Side-chain substitutions in an antibody Fv against a DUF2187 protein

The surface covered by this antibody Fv was mostly helical, with a stretch of strand at one side, and it mixed exposed hydrophobic side chains with charged ones. It belonged to a DUF2187 domain-containing protein from Bacillales. Every structure and binding outcome here came from computed models of the complex, and none was measured.

Target sequence: MSSYQDFLREKQRIDEYVKNGYKITAVVGTLDGDSVELEKENTGEKQSILLRNADARKYITTLLIKRQLQKQ

Starting design: VH: EVQLVQSGAEVKKPGASVKVSCKASGYTFTSYSMHWVRQAPGQGLEWIGYISPRTGKATYRRKFQGRVTMTADTSTSTVYMELSSLRSEDTAVYYCARGLGTASFGLFLYWGQGTLVTVSS VL: DVQVTQSPSSLSASVGDRVTITCRSSQSLLDYTGYNFLSWYLHKPGKAPQLLIYEASDRYSGVPDRFSGSGSGTDFTLTISSLQPEDFATYYCQQYEDEPFTFGQGTKVEIK

The predicted pose of the binder on its target:
């Protein structure tokens, strides 16, 4: 299950940043995958991670939905 | 308050082009993709494509490739969709709809009021 | 392309009726996180479409609790438990898993 394990690995990376107070500020498609830009809410520290797994990109969608709809 | 305000109705002849505008307010314009969806009379909703105002990059549904151009003007927070080589089948209400983030995510929380484009000889 | 097909194409109902609309996808909309990439919209003539349900079953903010979504994978249902006068409209399911994003053909709910 290499594709599922790749998904879990990438999801875990995303979850670690979110747990540490980062928010997703952009997702940019590249030839190598999706570049996810993040910013730590309390400091402005910026990070970028590359996602190569298509299902990890869909997981980003769920996070963006939850964040937008929780503010309502 | 998020608002998407579109340009007014258009009447065109076959072979012409139409350019519909969608002016956004109430949010950070460059943070969200803008999608276009149309509804022909008696038909359902049909997704056309999207543009990222951040990058200016657009992606179009295959059937519209070569006939549609989407652009964004960050200075006016306005997205444009131009459809060329119009046919009677292009008669429809055209909607802009805000996406979920800077990339293509097809969940549409906010919609423009729609622009009727009529193509008749 | 992922196709979503609704049933019925139209129906007639009275205020207070329970209404059920189905949507079938040509491929599974369920991903590894258990998320279903299926939404439902309400559309009235002369107005923009309105989001009702996302993630197959979650109501969008402000949507009355008489609207409920259910299903997973390829088979989904929108239920209106007690139809109100403002609910006479056309309803669309939409998949948002893969481009091109596609809508069902619509279900028109009319006054009996």
């Amino acid at each position: 299950m290499s594709s599922y394990q790749d998904f879990l690995r990438e999801k875990q990376r995303i979850d670690e940043y979110v747990k540490n107070g980062y928010k997703i500020t952009a997702v940019v498609g590249t030839l190598d995958g999706d570049s996810v830009e993040l910013e730590k809410e309390n400091t402005g520290e910026k990070q970028s991670i590359l996602l190569r797994n298509a299902d990890a990109r869909k997981y980003i969608t769920t996070l963006l939905i939850k964040r937008q709809l929780q503010k309502q | 308050e998020v608002q998407l305000v579109q340009s007014g109705a258009e009447v065109k002849k076959p072979g012409a082009s139409v350019k519909v505008s969608c002016k956004a307010s109430g949010y950070t314009f460059t943070s969200y993709s803008m999608h276009w969806v149309r509804q022909a009379p008696g038909q359902g909703l049909e997704w056309i494509g999207y543009i990222s105002p951040r990058t200016g990059k657009a992606t179009y549904r295959r059937k519209f490739q070569g006939r549609v151009t989407m652009t964004a003007d960050t200075s006016t927070s306005t997205v444009y969709m131009e459809l060329s080589s119009l046919r009677s089948e292009d008669t429809a209400v055209y909607y802009c709809a805000r996406g979920l983030g800077t990339a293509s995510f097809g969940l549409f929380l906010y919609w423009g009021q729609g622009t009727l484009v009529t193509v008749s000889s | 392309d992922v196709q979503v097909t609704q049933s019925p194409s139209s129906l007639s109902a009275s205020v207070g009726d329970r209404v059920t609309i189905t949507c079938r996808s040509s491929q599974s909309l369920l991903d590894y996180t258990g998320y279903n990439f299926l939404s439902w919209y309400l559309h009235k003539p002369g107005k923009a479409p309105q989001l009702l349900i996302y993630e197959a079953s979650d109501r969008y903010s402000g949507v009355p609790d008489r609207f409920s979504g259910s299903g997973s994978g390829t088979d989904f249902t929108l239920t209106i438990s007690s139809l109100q006068p403002e609910d006479f409209a056309t309803y669309y399911c939409q998949q948002y898993e893969d481009e091109p994003f596609t809508f069902g053909q619509g279900t028109k709910v009319e006054i009996k």

Numbering is sequential along each chain and follows no antibody scheme. Binder residues are marked heavy or light, and all others are the target's.

At the start, the heavy CDR3 lay against helical residues T61, L64, I65, Q68 and L69 and reached V27 on the strand. The light CDR1 covered Y4, F7 and parts of the stretch from D55 to I65, while the light CDR3 offered acidic side chains to K58. Each step was compared with the parent, meaning the best design up to that point.

1. Y to L at heavy position 32, together with S to M at light position 61, ranked worse than the starting design. Heavy Y32 had only grazed Q68, as light S61 had Q72. The variant could not be placed reliably on the target, and such faint contacts did not explain why.

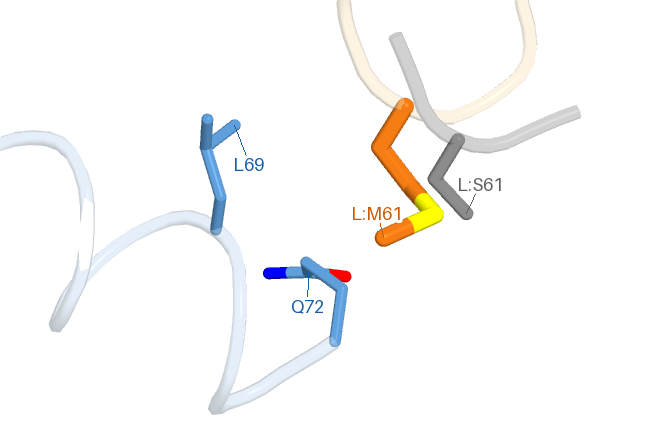
S to M at light position 61 beside L69 and Q72, with the old side chain gray, the new one orange and target residues blue. These views use one predicted model apiece and draw its polar contacts as dashes; the discussion ignores those that don't recur across predictions.

2. D to H at light position 31 greatly improved predicted binding, and this variant became the parent. The aspartate had only brushed K58 and Y59. Histidine nestled among F7, D55, K58 and Y59 and hydrogen-bonded to the D55 backbone. A compact polar ring apparently suited this niche well enough to outweigh the contacts lost between light T33 and F7 and between light Y35 and I65.

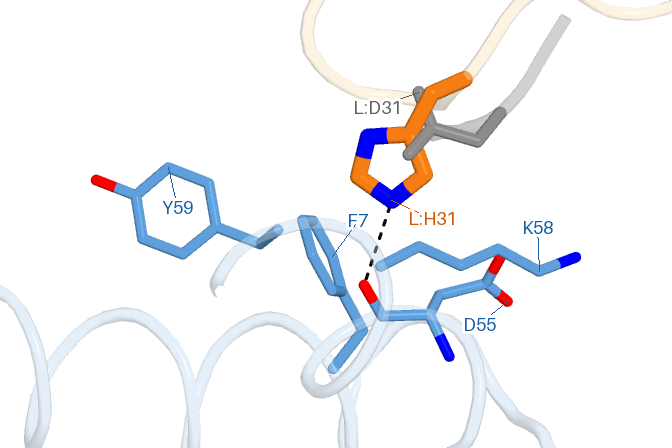
D to H at light position 31, with F7, D55, K58 and Y59.

3. Y to N at light position 32 plus D to S at light position 98 scored far below the parent. Light Y32 had rested against Y4, F7 and D55, and light D98 had formed a salt bridge with K58. No dependable binding mode emerged, which could reflect losing the ring, the charge or both.

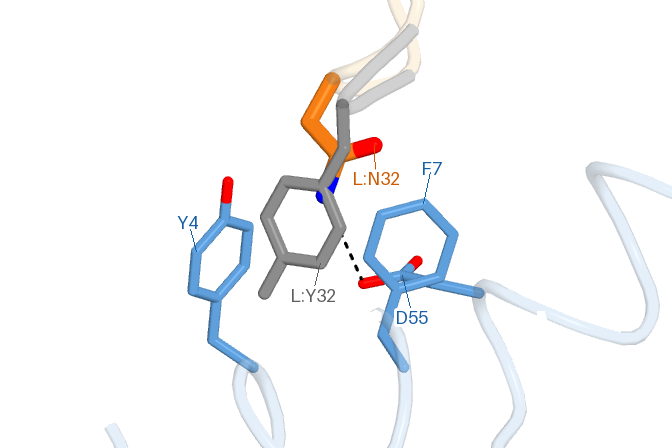
Y to N at light position 32, with Y4, F7 and D55.

4. With S to Y at heavy position 104 and Y to V at light position 96, predicted binding was much weaker. Heavy S104 had bonded to R57 through its backbone, whereas the tyrosine lay against R57 and hydrogen-bonded to it and D34. Light V96, however, lost the old ring's contact with I65, while heavy A103 left V27 and light F37 left T61. The new polar contacts seemingly could not repay that lost packing.

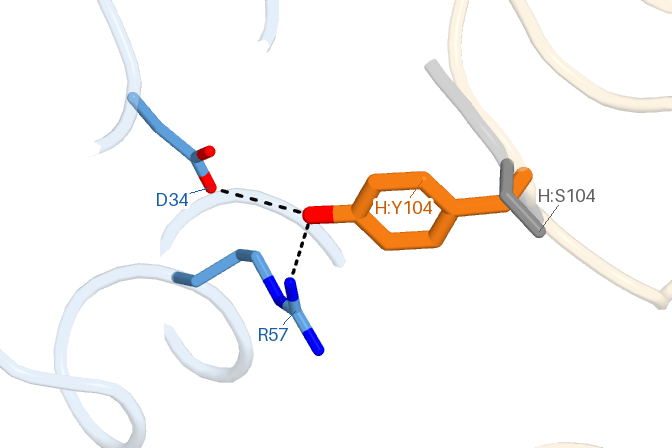
S to Y at heavy position 104, with D34 and R57.

5. L to I at heavy position 100 and Y to L at light position 35 together ranked far worse. Heavy L100 had contacted I65 and Q68, with a backbone hydrogen bond to Q68, and light Y35 had covered T62. The variant's placement was uncertain, so neither isoleucine's branching near the backbone nor the missing ring could be singled out.

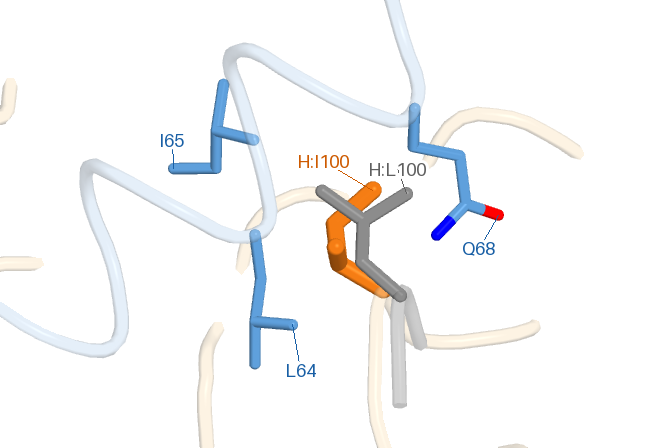
L to I at heavy position 100, overlaid on the parent's pose, with L64, I65 and Q68.

6. L to G at heavy position 100 sharply reduced predicted binding. Glycine removed the side chain that had met I65 and Q68, and no trustworthy complex was obtained. This lone substitution suggested that the leucine mattered, either for covering the helix or for keeping the loop less flexible.

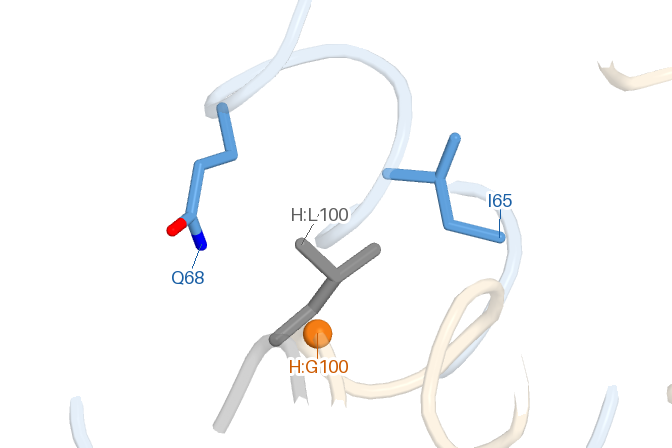
L to G at heavy position 100, overlaid on the parent's pose, with I65 and Q68.

7. Combining H to V at light position 31 with Y to I at light position 60 put the design far below the parent. Its position on the target was unresolved. Valine could not supply histidine's side-chain hydrogen bond to the D55 backbone, but the light Y60 ring against L69 was gone too, so either loss could have contributed.

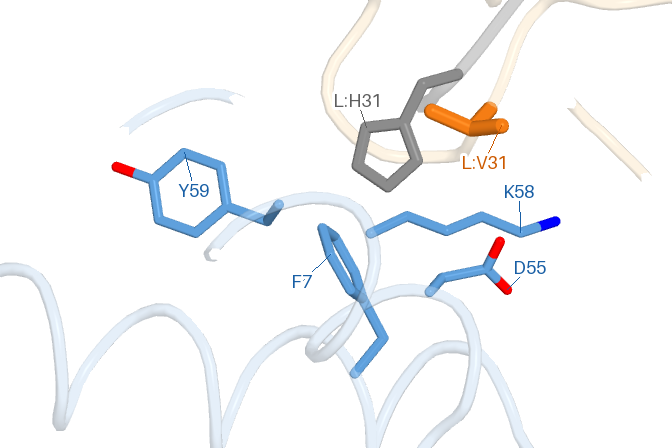
H to V at light position 31, with F7, D55, K58 and Y59.

8. R to K at heavy position 54, paired with Y to F at light position 96, ranked far worse. Lysine kept the salt bridge to E37, phenylalanine still met I65, and light H31 gained a hydrogen bond to D55. The contacts did not account for the drop, a reminder that conservative substitutions can preserve them and still be costly.

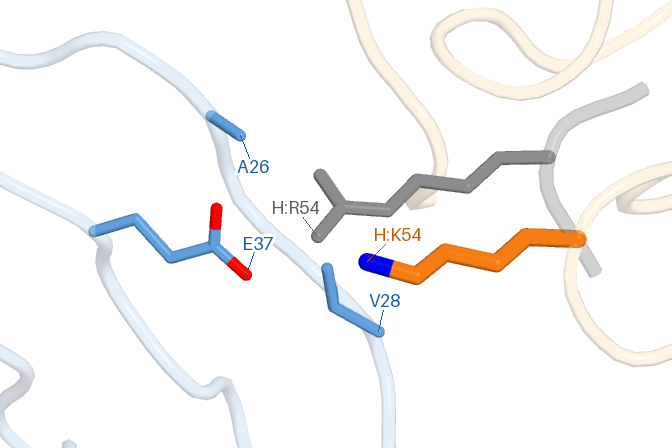
R to K at heavy position 54, with A26, V28 and E37.

9. After A to G at heavy position 103 and Y to V at light position 35, predicted binding was greatly reduced. Heavy A103 had touched V27, and light Y35 had lain on T62. Both substitutions trimmed side chains at the interface, but the modelled complex was too uncertain to show what followed.

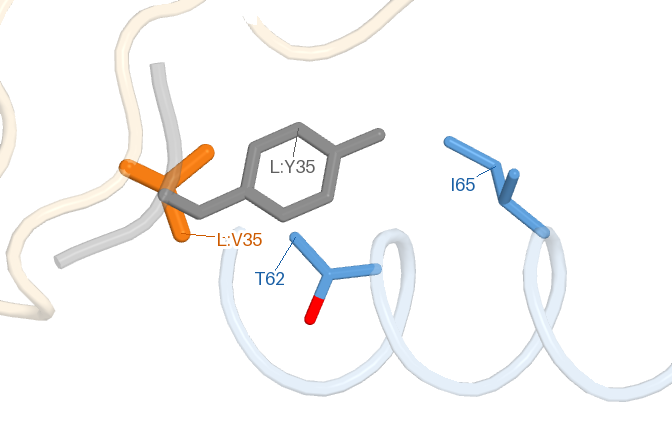
Y to V at light position 35, with T62 and I65.

10. T to I at heavy position 102 scored far below the parent. Threonine had touched A26 and hydrogen-bonded to the V27 backbone. Isoleucine contacted both residues but made no such bond, and the backbone bond from heavy S104 to R57 also disappeared. The strand's backbone probably needed a polar partner more than extra hydrophobic cover.

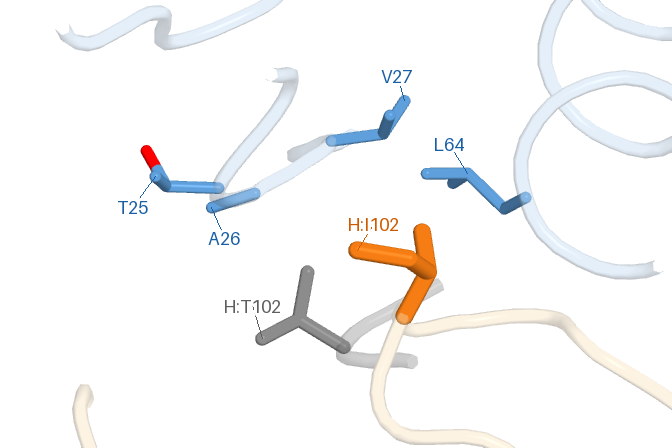
T to I at heavy position 102, with T25, A26, V27 and L64.

11. Y to N at heavy position 32 with Y to S at light position 32 gave much weaker predicted binding. No reliable arrangement was found. Light Y32 had spanned Y4, F7 and D55 while heavy Y32 merely skimmed Q68, making the light substitution the likelier cause, though it was not tested alone.

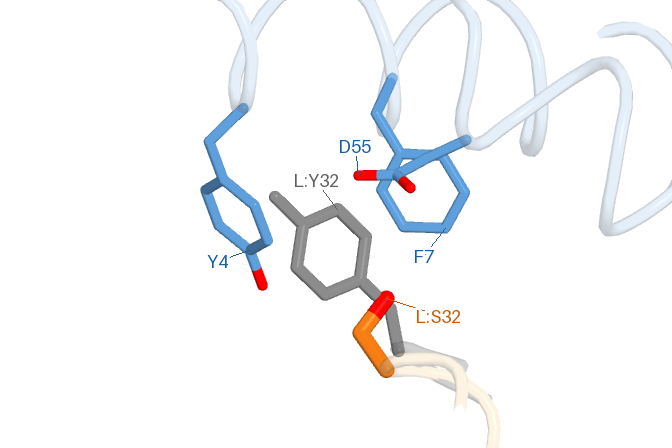
Y to S at light position 32, with Y4, F7 and D55.

12. H to Y at light position 31 ranked far worse. The histidine's fit among F7, D55, K58 and Y59 gave way to an ill-defined complex. An aromatic ring was evidently not enough, and tyrosine may have been too long to fit and bond to the D55 backbone.

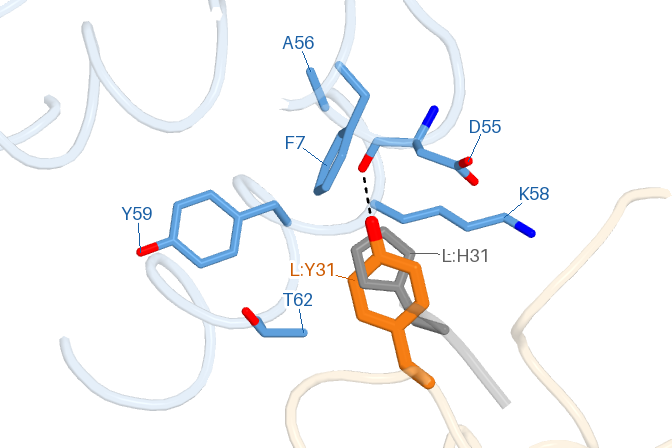
H to Y at light position 31, with F7, D55, A56, K58, Y59 and T62.

13. Y to V at light position 35 and E to W at light position 97 improved predicted binding, and both were carried forward. Valine kept the contact with T62. Tryptophan gave up glutamate's salt bridge but stayed against K58, plausibly because a broad ring suits lysine's long, positively charged side chain. New contacts also joined heavy R54 to A26, heavy L100 to L64 and heavy F105 to R57. The gain could only be credited to the pair.

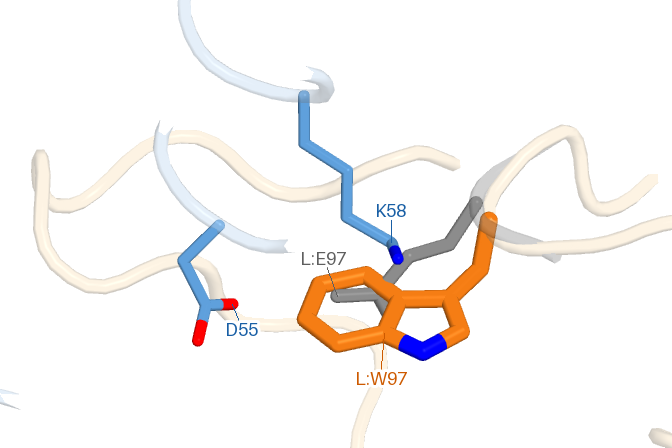
E to W at light position 97, with D55 and K58.

14. A to G at heavy position 103 plus D to K at light position 58 scored above the parent and replaced it. Glycine eased away from V27, and heavy T102 now bonded to the V27 backbone through its own backbone instead of its side chain. Light K58 only grazed Q70, where light D58 had made a hydrogen bond. Light Y54 also lost its bond to Q70, and heavy R54 left A26. Glycine may have let the loop settle against the strand, but its effect was not isolated. Both substitutions from step 9 were now in the parent, so their effect evidently depended on the surrounding sequence.

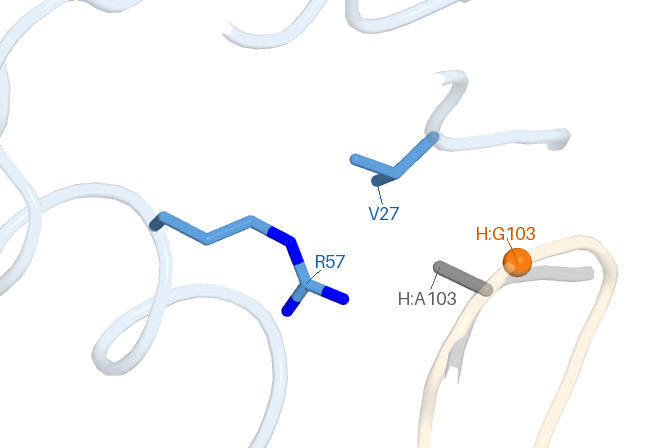
A to G at heavy position 103, with V27 and R57.

15. V to L at light position 35 left predicted binding essentially unchanged, so valine stayed. Either side chain reached T62, suggesting some latitude in size here. New hydrogen bonds from light Y54 and light E55 to Q70 brought no clear benefit.

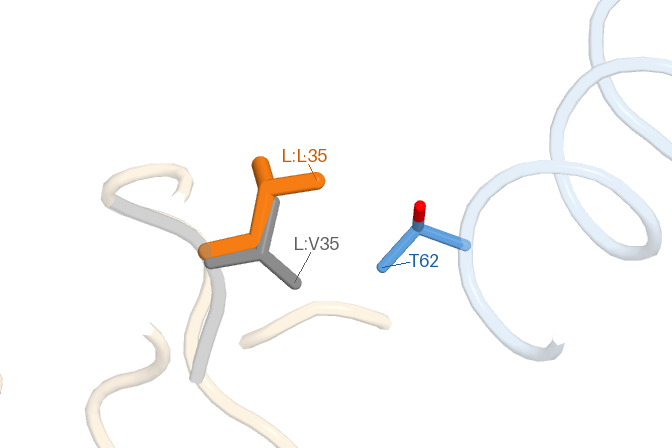
V to L at light position 35, with T62.

16. With Y to F at heavy position 32 and F to H at light position 37, the design ranked worse. Heavy position 32 still only skimmed Q68. Light H37 kept phenylalanine's contacts with K58 and T61 but lost T62, while heavy R54 regained A26 and light Y54 its bond to Q70. The smaller, more polar ring may have covered the helix less well, although the heavy substitution could not be excluded.

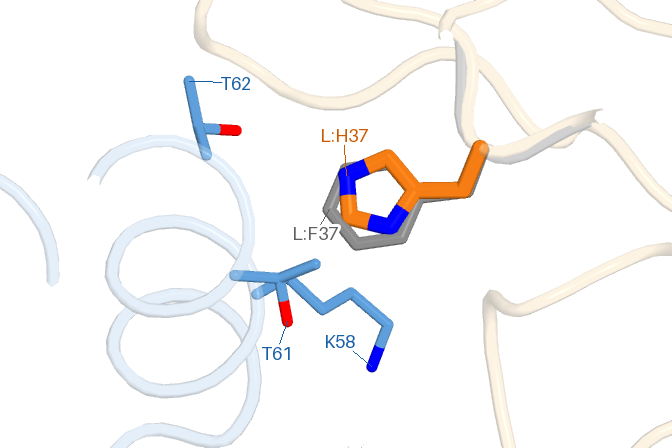
F to H at light position 37, with K58, T61 and T62.

17. Y to R at light position 32 and W to Y at light position 97 made predicted binding far weaker. Arginine formed a salt bridge with D55 and kept Y4 but lost F7, which light T33 picked up. Light Y97 stayed against K58 and added a backbone hydrogen bond to it. Despite further new hydrogen bonds, heavy T102 lost A26, and heavy S104 and heavy F105 both lost R57. Polar gains again seemed a poor exchange for packing.

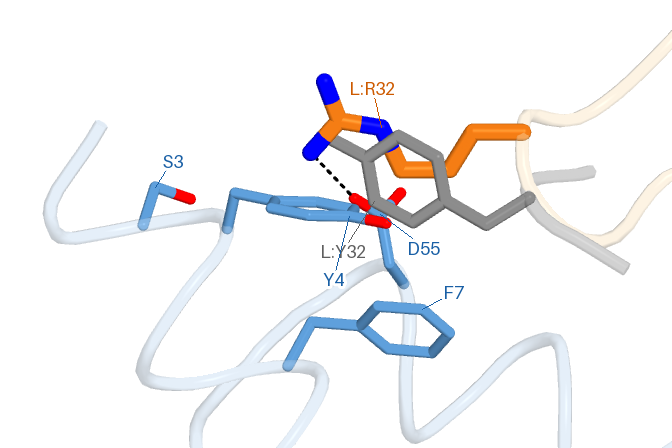
Y to R at light position 32, with S3, Y4, F7 and D55.

18. Y to L at heavy position 32 combined with S to E at heavy position 104 scored far below the parent. Leucine, like tyrosine, hardly met Q68, and glutamate replaced serine's backbone bond to R57 with side-chain contact and a salt bridge. Heavy L100 lost its backbone bond to Q68, heavy T102 reverted to its side-chain bond to V27, and light T33 left Y59, although light W97 gained a backbone bond to K58. Accommodating the charge pair may have displaced the heavy CDR3.

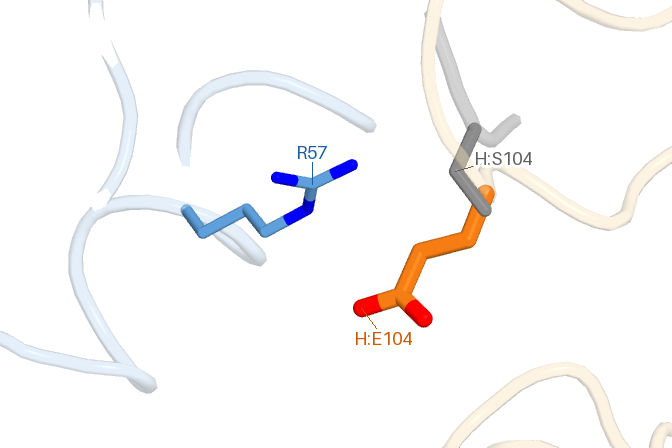
S to E at heavy position 104, with R57.

The best design overall came from step 14. It ranked far better than the start, and its interface was predicted with confidence. It carried A to G at heavy position 103 and, in the light chain, D to H at position 31, Y to V at position 35, D to K at position 58 and E to W at position 97.

Final design: VH: EVQLVQSGAEVKKPGASVKVSCKASGYTFTSYSMHWVRQAPGQGLEWIGYISPRTGKATYRRKFQGRVTMTADTSTSTVYMELSSLRSEDTAVYYCARGLGTGSFGLFLYWGQGTLVTVSS VL: DVQVTQSPSSLSASVGDRVTITCRSSQSLLHYTGVNFLSWYLHKPGKAPQLLIYEASKRYSGVPDRFSGSGSGTDFTLTISSLQPEDFATYYCQQYWDEPFTFGQGTKVEIK

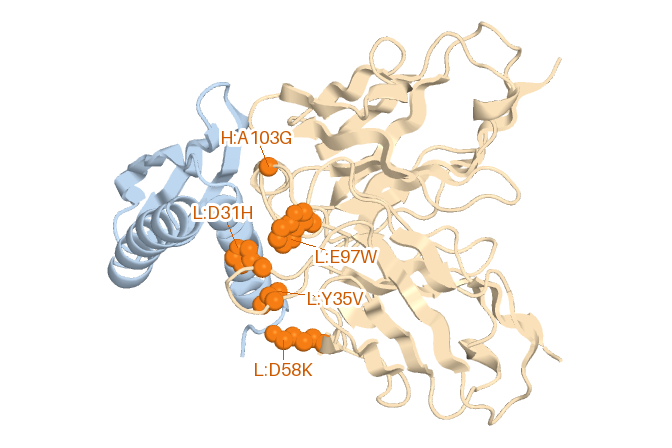
The whole final complex, with the target pale blue, the binder pale orange and side chains that differ from the start as orange spheres.

Against this target, the predictions favored closely fitted rings around F7, D55 and K58. The clearest preference was histidine at light position 31, which far outranked both aspartate and tyrosine in single substitutions. Paired substitutions pointed more tentatively to tyrosine at light position 32, phenylalanine at light position 37, and light W97 beside an acidic light D98 at K58. In the final background, valine or leucine at light position 35 served about equally against T62.

Along the helix from T61 to L69, the models favored hydrophobic cover from heavy L100, accompanied by heavy F105, heavy L107, heavy L109 and the tyrosines at light positions 54, 60 and 96. Toward the strand, they favored heavy T102 hydrogen-bonded to the V27 backbone, small residues at heavy positions 103 and 104, and heavy R54 paired with E37.

The predictions argued against stripping the side chain from heavy position 100 or putting a nonpolar isoleucine at heavy position 102. Variants that lost the ring at light position 32 or enlarged heavy position 104 also ranked far worse, always alongside another substitution. An added salt bridge or hydrogen bond was no assurance of stronger predicted binding when the surrounding fit suffered.